Engineer: We're designing a nanobody against the TonB C-terminal domain-containing protein from Leptospira wolffii. Each chain is numbered sequentially from its first residue.

Target sequence: MFLGEIDYAEEDIDIRKESCKRLFDRKYPPGYTLDGEGIKISIDFPLSKYYPNSAKKKGIYNCIIYSHVVVTKNNHLAHYCLEENTCGYVPFEDAAGAILVKADYKACMLKGRPIACSQKVPLDFKLVDE

Starting nanobody: QVQLVESGGGSVQAGGSLRLSCAASGTIDRIYYAGWFRQAPGKEREGVAALNAEDGSTYYADSVKGRFTVSLDNAKNTVYLQMNSLKPEDTALYYCAADVLQGGVRIRNNNYNYWGQGTQVTVSA

Predicted structure:
Amino acid sequence: MFLGEIDYAEEDIDIRKESCKRLFDRKYPPGYTLDGEGIKISIDFPLSKYYPNSAKKKGIYNCIIYSHVVVTKNNHLAHYCLEENTCGYVPFEDAAGAILVKADYKACMLKGRPIACSQKVPLDFKLVDE
Amino acid sequence: QVQLVESGGGSVQAGGSLRLSCAASGTIDRIYYAGWFRQAPGKEREGVAALNAEDGSTYYADSVKGRFTVSLDNAKNTVYLQMNSLKPEDTALYYCAADVLQGGVRIRNNNYNYWGQGTQVTVSA
Repeated sequence: MFLGEIDYAEEDIDIRKESCKRLFDRKYPPGYTLDGEGIKISIDFPLSKYYPNSAKKKGIYNCIIYSHVVVTKNNHLAHYCLEENTCGYVPFEDAAGAILVKADYKACMLKGRPIACSQKVPLDFKLVDE
Repeated sequence: QVQLVESGGGSVQAGGSLRLSCAASGTIDRIYYAGWFRQAPGKEREGVAALNAEDGSTYYADSVKGRFTVSLDNAKNTVYLQMNSLKPEDTALYYCAADVLQGGVRIRNNNYNYWGQGTQVTVSA
């Protein structure tokens, strides 16, 4: 069964998306320095829908989107940015954003307390051969 | 949805062995990184063993080095922890965690994007 093409239009950009310069200027503490208590990300939806069909048709089988997220102490995604696209194919950026917006988050913990923090979140897009 | 399910826990006398399994259910293309963690009552969760599936390298906590072996069966999407020469100090709830490619997509978050519920290991003197 051929599934319909899923490409995310630019005009549907979530208001939480911002430039990485702006995100870094907010100076949230980085999660990786918090004694192993960084942001936890949970996925309870099928990720297969987020591999762009147009990328499959073009034979683009490997891409990494390096993103950053800011998660509040109340477990909400406050901001994200997309820093790097290793293959240059823009639909992967749109897919990455859609995934980040749909995911669930748990805040960084510092000495048992939730705090707002930032964290690098790479997203790999890879079709493995049989 | 990916779920990790641990099994193989139980009670054993000191000096004995157990093999823990962590089976990944759901549609998984590949496991890239897997680890075992444990938490004893009143203590913080600690890392026990980890495996980088891309290059086969393994890492162990000093307290288990030489006694525990982590391995991966890619055909079954199952991670194992072989625990030999068990000591009462190894008593804990053991959790597996994995960083997986699912549906052609992998979200990297501190080396693990999925966690199991845990399996109890009790070692009597």

How does this starting design sit on the target?

Analyst: Mostly through CDR3, which lies along the target strand running from Gln119 to Lys126. The binder's Gly104, Arg106 and Arg108 make backbone hydrogen bonds with target Lys126, Asp124 and Pro122. Both arginines also form salt bridges with Asp124. Between them, the binder's Val105 packs against target Leu47 and Phe125, and Ile107 against Ile43, Ile99 and Leu123. Asn109 rests on Ile41 and hydrogen-bonds to Gln119. Outside CDR3, framework Gln1 packs on Asp44, while Arg30 in CDR1 sits near Lys126, a like charge.

These structures, and every outcome we discuss, are computed by a model; nothing here has been measured. Each variant is compared with the parent, the best design so far, and replaces it only if predicted to bind better.

Engineer: Start in CDR3, at the glycine beside target Lys126. Does G104S favour binding or disfavour it?

Analyst: Disfavours it, by a large predicted margin. Gly104 pairs with Lys126 through its backbone and has no side chain. The model can't place Ser104 reliably, so its new contacts are unknown. My inference is that even a small side chain is unwelcome here.

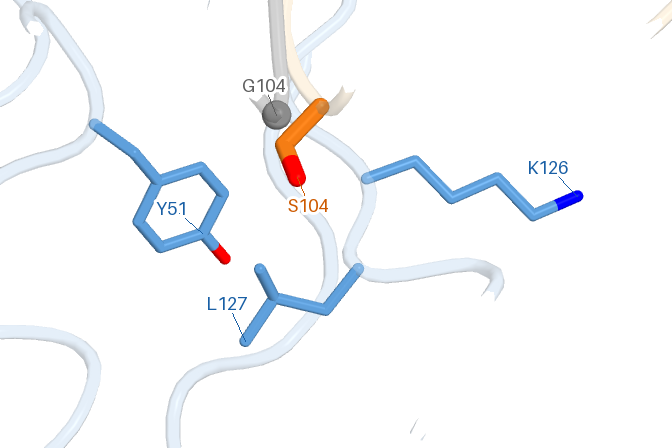
G104S, with the old side chain in gray, the new one in orange and target residues Tyr51, Lys126 and Leu127 in blue. Each close-up shows one of several predicted models, with close polar atoms joined by dashes; a bond that most other predictions lack is treated as absent in the text.

Engineer: Same parent, then. Two positions along, how does R106Y look for binding?

Analyst: Poor; predicted binding deteriorates greatly. Arg106 packs on target Asp124 and forms a salt bridge with it, besides pairing through its backbone. Tyrosine is polar at its tip but carries no positive charge, so losing the salt bridge probably contributes. Where Tyr106 ends up is unclear.

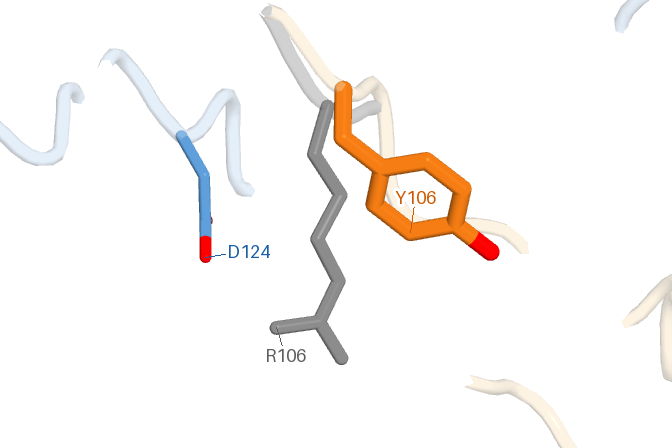
R106Y beside target residue Asp124.

Engineer: The other arginine next. R108D: keep or toss, binding-wise?

Analyst: Toss; the model expects much weaker binding. Arg108 packs on target Pro122 and forms a salt bridge with Asp124. Aspartate reverses the charge, so attraction to Asp124 would likely turn into repulsion. The pose of Asp108 itself is too uncertain to read.

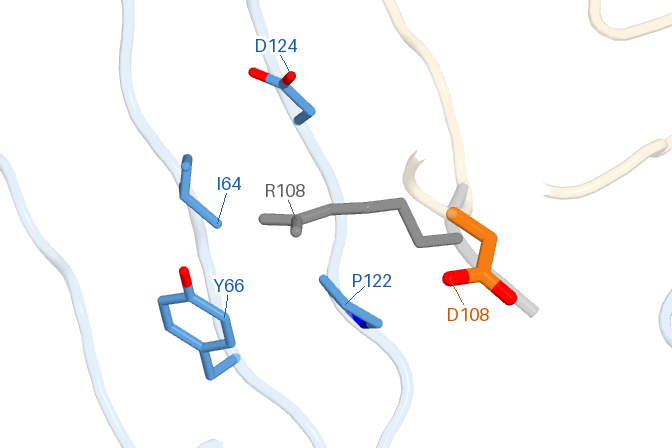
R108D, with target residues Ile64, Tyr66, Pro122 and Asp124.

Engineer: Still on the original parent, assess whether R108H damages binding to the target.

Analyst: It does; predicted binding suffers, plainly. The same packing on Pro122 and salt bridge with Asp124 are at stake. Histidine is shorter than arginine and usually mostly uncharged at neutral pH, so it is probably a weaker partner for Asp124. No dependable contacts can be listed for His108.

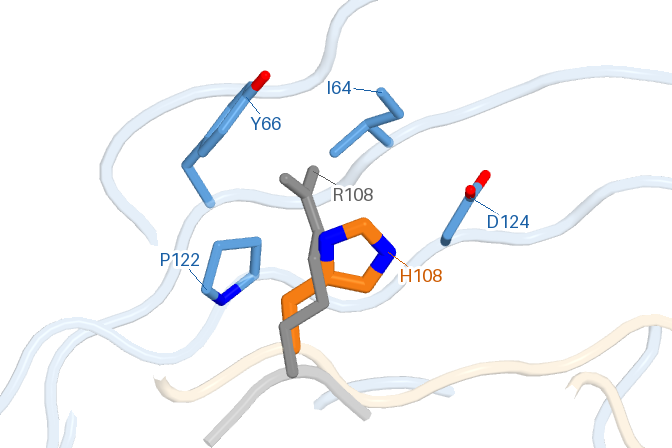
R108H, with target residues Ile64, Tyr66, Pro122 and Asp124.

Engineer: Back to 106. Does R106F favour binding or disfavour it?

Analyst: Disfavours it, according to the prediction, and clearly so. Phenylalanine has neither charge nor a polar group to offer target Asp124, so the salt bridge made by Arg106 cannot survive. That is a likely reason for the drop, though the model leaves the position of Phe106 unsettled.

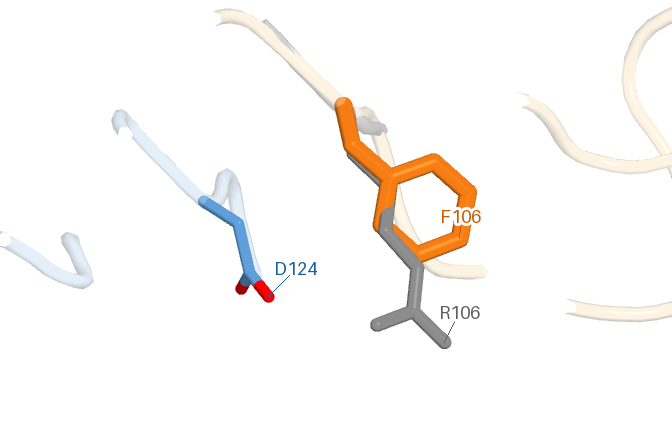
R106F beside target residue Asp124.

Engineer: Now a double change: Y32N in CDR1 with R108K in CDR3. How does Y32N with R108K look for binding?

Analyst: Poor; binding is predicted to fall a long way. The binder's Tyr32 only grazes target Lys126, whereas Arg108 holds Pro122 and Asp124. Lysine keeps the positive charge, so charge loss can't be the explanation at 108. Neither new residue is placed confidently, and the two changes can't be separated.

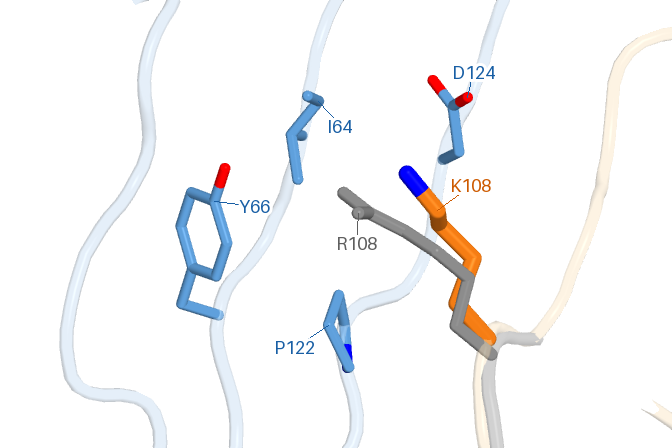
The R108K change, with target residues Ile64, Tyr66, Pro122 and Asp124.

Engineer: With the parent unchanged, stay in CDR1. D29Y: keep or toss, binding-wise?

Analyst: Toss; predicted binding worsens sharply. Asp29 has only a marginal contact with target Val128, so the size of the loss is not explained by what it touches. Tyrosine is far bulkier and removes a negative charge, but with Tyr29 poorly resolved, I can't say which matters.

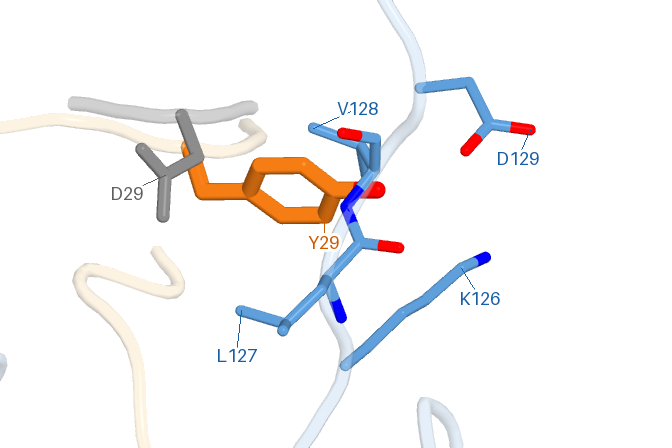
D29Y, laid onto the earlier design's pose, with target residues Lys126, Leu127, Val128 and Asp129.

Engineer: Another pair, both in CDR3: L101I and N109D. Assess whether L101I with N109D damages binding to the target.

Analyst: It does; the model predicts a large loss. Leu101 packs on target Lys126, and Asn109 packs on Ile41 and hydrogen-bonds to Gln119. Leucine to isoleucine is a mild change of shape, while asparagine to aspartate adds a negative charge. The second looks more disruptive, but that is only an inference: the changes came together, and neither new side chain has a clear pose.

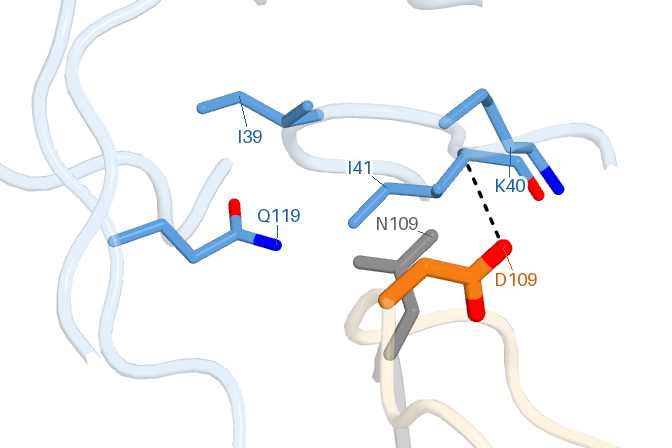
The N109D change, with target residues Ile39, Lys40, Ile41 and Gln119.

Engineer: So Asn109 is still in the parent. Does N109K, on its own, favour binding or disfavour it?

Analyst: Disfavours it, strongly, by prediction. This time the loss belongs to position 109 alone. Asn109 is compact and neutral, with an amide that bonds to Gln119; lysine is longer and charged, so it probably fits that role badly. The model doesn't show with any certainty where Lys109 goes.

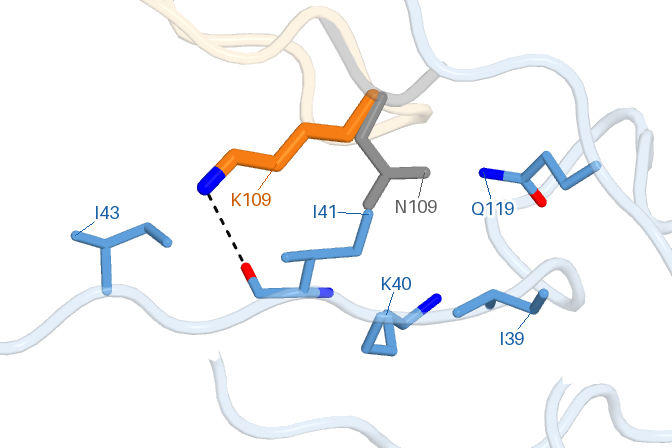
N109K, with target residues Ile39, Lys40, Ile41, Ile43 and Gln119.

Engineer: Two tyrosines at once, then. How does G104Y with R106Y look for binding?

Analyst: Poor; predicted binding deteriorates heavily. Gly104's backbone pairing with target Lys126 and Arg106's salt bridge with Asp124 are both put at risk. R106Y already costs a great deal alone, so this result can't show what G104Y adds. The new tyrosines have no well-defined contacts.

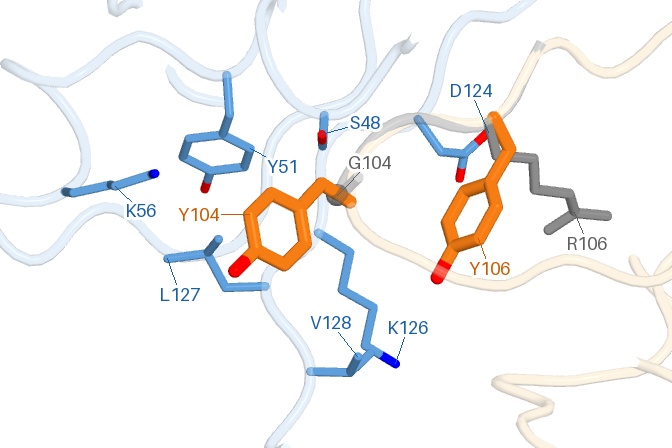
G104Y and R106Y, with target residues Ser48, Tyr51, Lys56, Asp124, Lys126, Leu127 and Val128.

Engineer: Between those two sits Val105. V105Y: keep or toss, binding-wise?

Analyst: Toss; a large loss of binding is predicted. Val105 is a small greasy side chain packed on target Leu47 and Phe125. Tyrosine is much larger and brings a hydroxyl, so it probably doesn't suit the space valine fills. Its actual placement remains unknown.

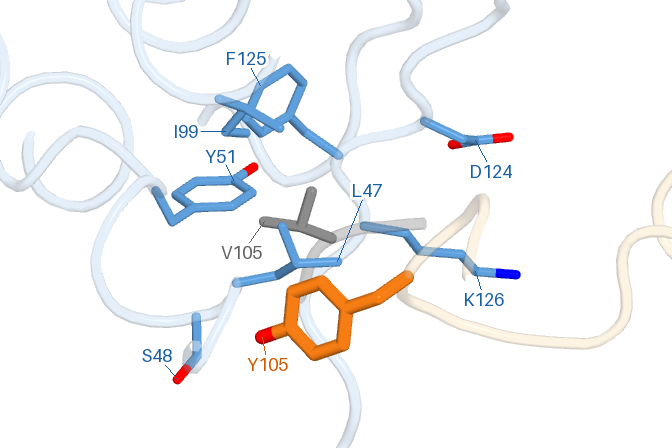
V105Y, with target residues Leu47, Ser48, Tyr51, Ile99, Asp124, Phe125 and Lys126.

Engineer: The parent still hasn't moved. Assess whether R106F with Y114D, both in CDR3, damages binding to the target.

Analyst: It does; binding is expected to suffer badly. Phenylalanine again gives up the charge facing Asp124. Tyr114 has only slight contact with target Ile43 and Leu47, and aspartate would put a negative charge near those greasy residues. R106F is already unfavourable alone, so Y114D's share stays open, and neither replacement is modelled confidently.

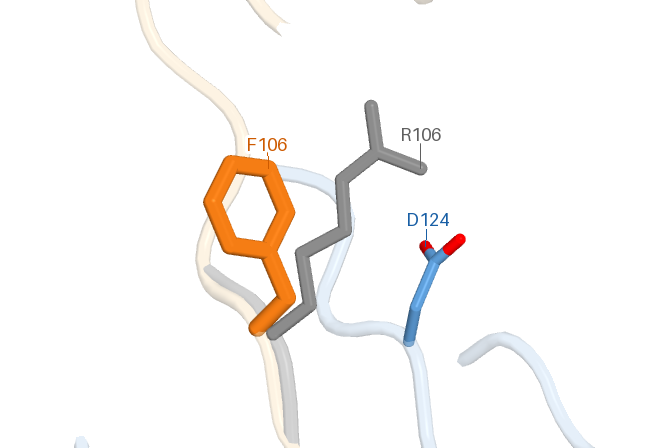
The R106F change beside target residue Asp124.

Engineer: Next, A53T in CDR2 together with N110R in CDR3. Does A53T with N110R favour binding or disfavour it?

Analyst: Favours it: predicted binding improves, so both changes enter the parent. Residue 53 has no steady target contact before or after. Asn110 lightly meets target Gly38, Ile39 and Gln119; Arg110 instead reaches Gly31, Tyr32 and Glu37, also lightly. An arginine near Glu37 is a plausible help through opposite charge, but the pair isn't separated. Nearby, the binder's Ile107 gains packing on Ile41 and Val121 and loses Ile99.

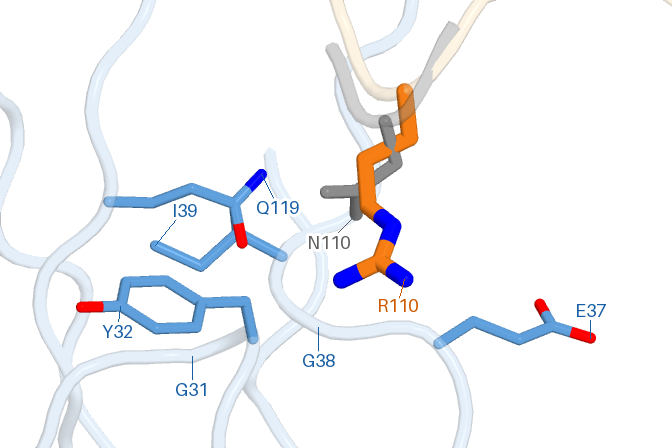
N110R, with target residues Gly31, Tyr32, Glu37, Gly38, Ile39 and Gln119.

Engineer: From this new parent, with Thr53 and Arg110, how does R106K look for binding?

Analyst: Poor; the prediction drops steeply. Lysine is positive too, so charge alone evidently doesn't satisfy this position. Arginine's broader, flatter charged group may suit target Asp124 better, an inference the uncertain pose of Lys106 can't confirm.

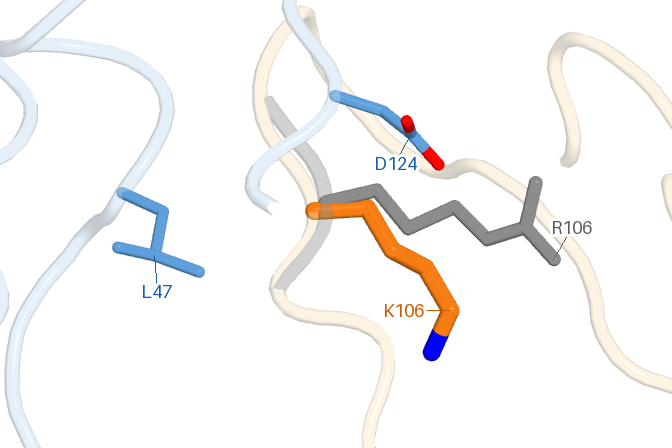
R106K, with target residues Leu47 and Asp124.

Engineer: G104A: keep or toss, binding-wise?

Analyst: Toss; predicted binding worsens greatly. Alanine adds just one methyl group to the residue that pairs with target Lys126. As with serine, the likely problem is having a side chain at all, or losing glycine's flexibility. Ala104 has no reliable modelled contacts.

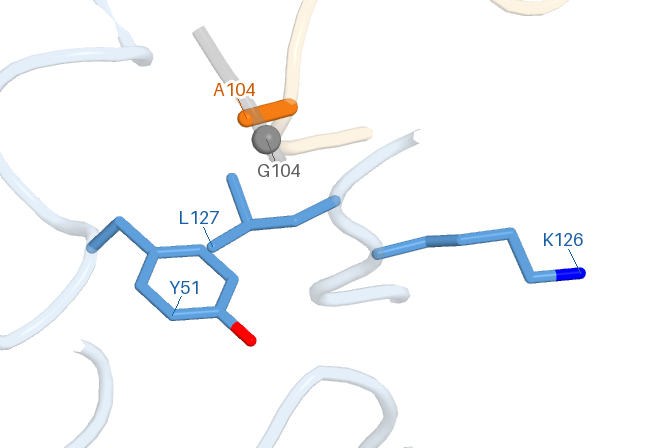
G104A, with target residues Tyr51, Lys126 and Leu127.

Engineer: Assess whether R108V with N109Y damages binding to the target.

Analyst: It does; a large loss is predicted. Valine can't make Arg108's salt bridge with Asp124. In this parent, Asn109's side chain hydrogen-bonds to the backbone of Ile39 as well as to Gln119, and bulky tyrosine probably can't replace both. The shares can't be divided, and the new side chains are not confidently placed.

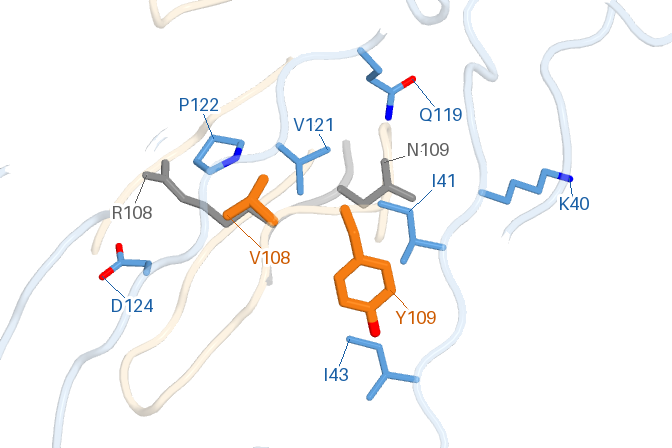
R108V and N109Y, with target residues Lys40, Ile41, Ile43, Gln119, Val121, Pro122 and Asp124.

Engineer: The parent keeps Arg108 and Asn109, then. Does Q102S, near the start of CDR3, favour binding or disfavour it?

Analyst: Favours it; binding is predicted to improve, and Ser102 joins the parent. The contacts don't explain why. Gln102's side chain hydrogen-bonds to the backbone of target Leu47, while Ser102 only skims Leu47 and Ser48. Perhaps a shorter polar side chain is easier to accommodate here.

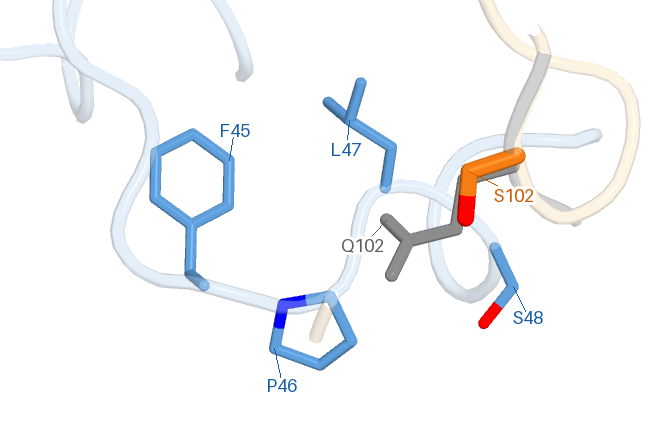
Q102S, with target residues Phe45, Pro46, Leu47 and Ser48.

Engineer: That was the last variant. Which design comes out best?

Analyst: This one, carrying A53T, N110R and Q102S, and predicted to bind far better than the start, with moderate confidence in its interface.

Final nanobody: QVQLVESGGGSVQAGGSLRLSCAASGTIDRIYYAGWFRQAPGKEREGVAALNTEDGSTYYADSVKGRFTVSLDNAKNTVYLQMNSLKPEDTALYYCAADVLSGGVRIRNRNYNYWGQGTQVTVSA

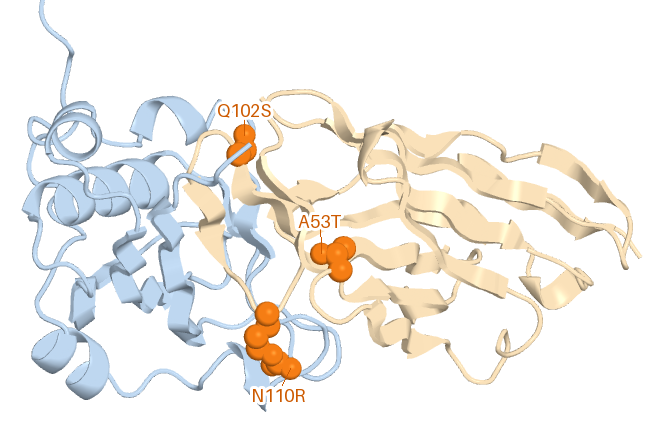
The whole final complex, target in pale blue and binder in pale orange, with side chains that differ from the start as orange spheres.

Engineer: What does this target want from a binder?

Analyst: The predictions favour a CDR3 that pairs with the target's 122 to 126 strand and keeps its key side chains. Position 104 wants glycine: serine and alanine each fail alone in the model. Position 106 wants arginine, since tyrosine, phenylalanine and even lysine are all predicted to cost binding. Arginine is also favoured at 108; aspartate and histidine lose out alone, while lysine and valine were tried only alongside other changes.

Between them, keep greasy side chains: a compact valine at 105, where tyrosine is disfavoured, and isoleucine at 107, which was never varied. At 109, asparagine's small neutral amide suits Ile39 and Gln119; lysine is unfavourable alone, and aspartate and tyrosine did poorly in combinations. Leave Asp29 alone too, though its contacts don't say why.

There is room to adjust the edges. A short polar serine is favoured at 102, and arginine at 110 looks useful near Glu37, with the caveat that it arrived with A53T. Above all, avoid removing or reversing the positive charge facing Asp124, or adding bulk where the strands pair.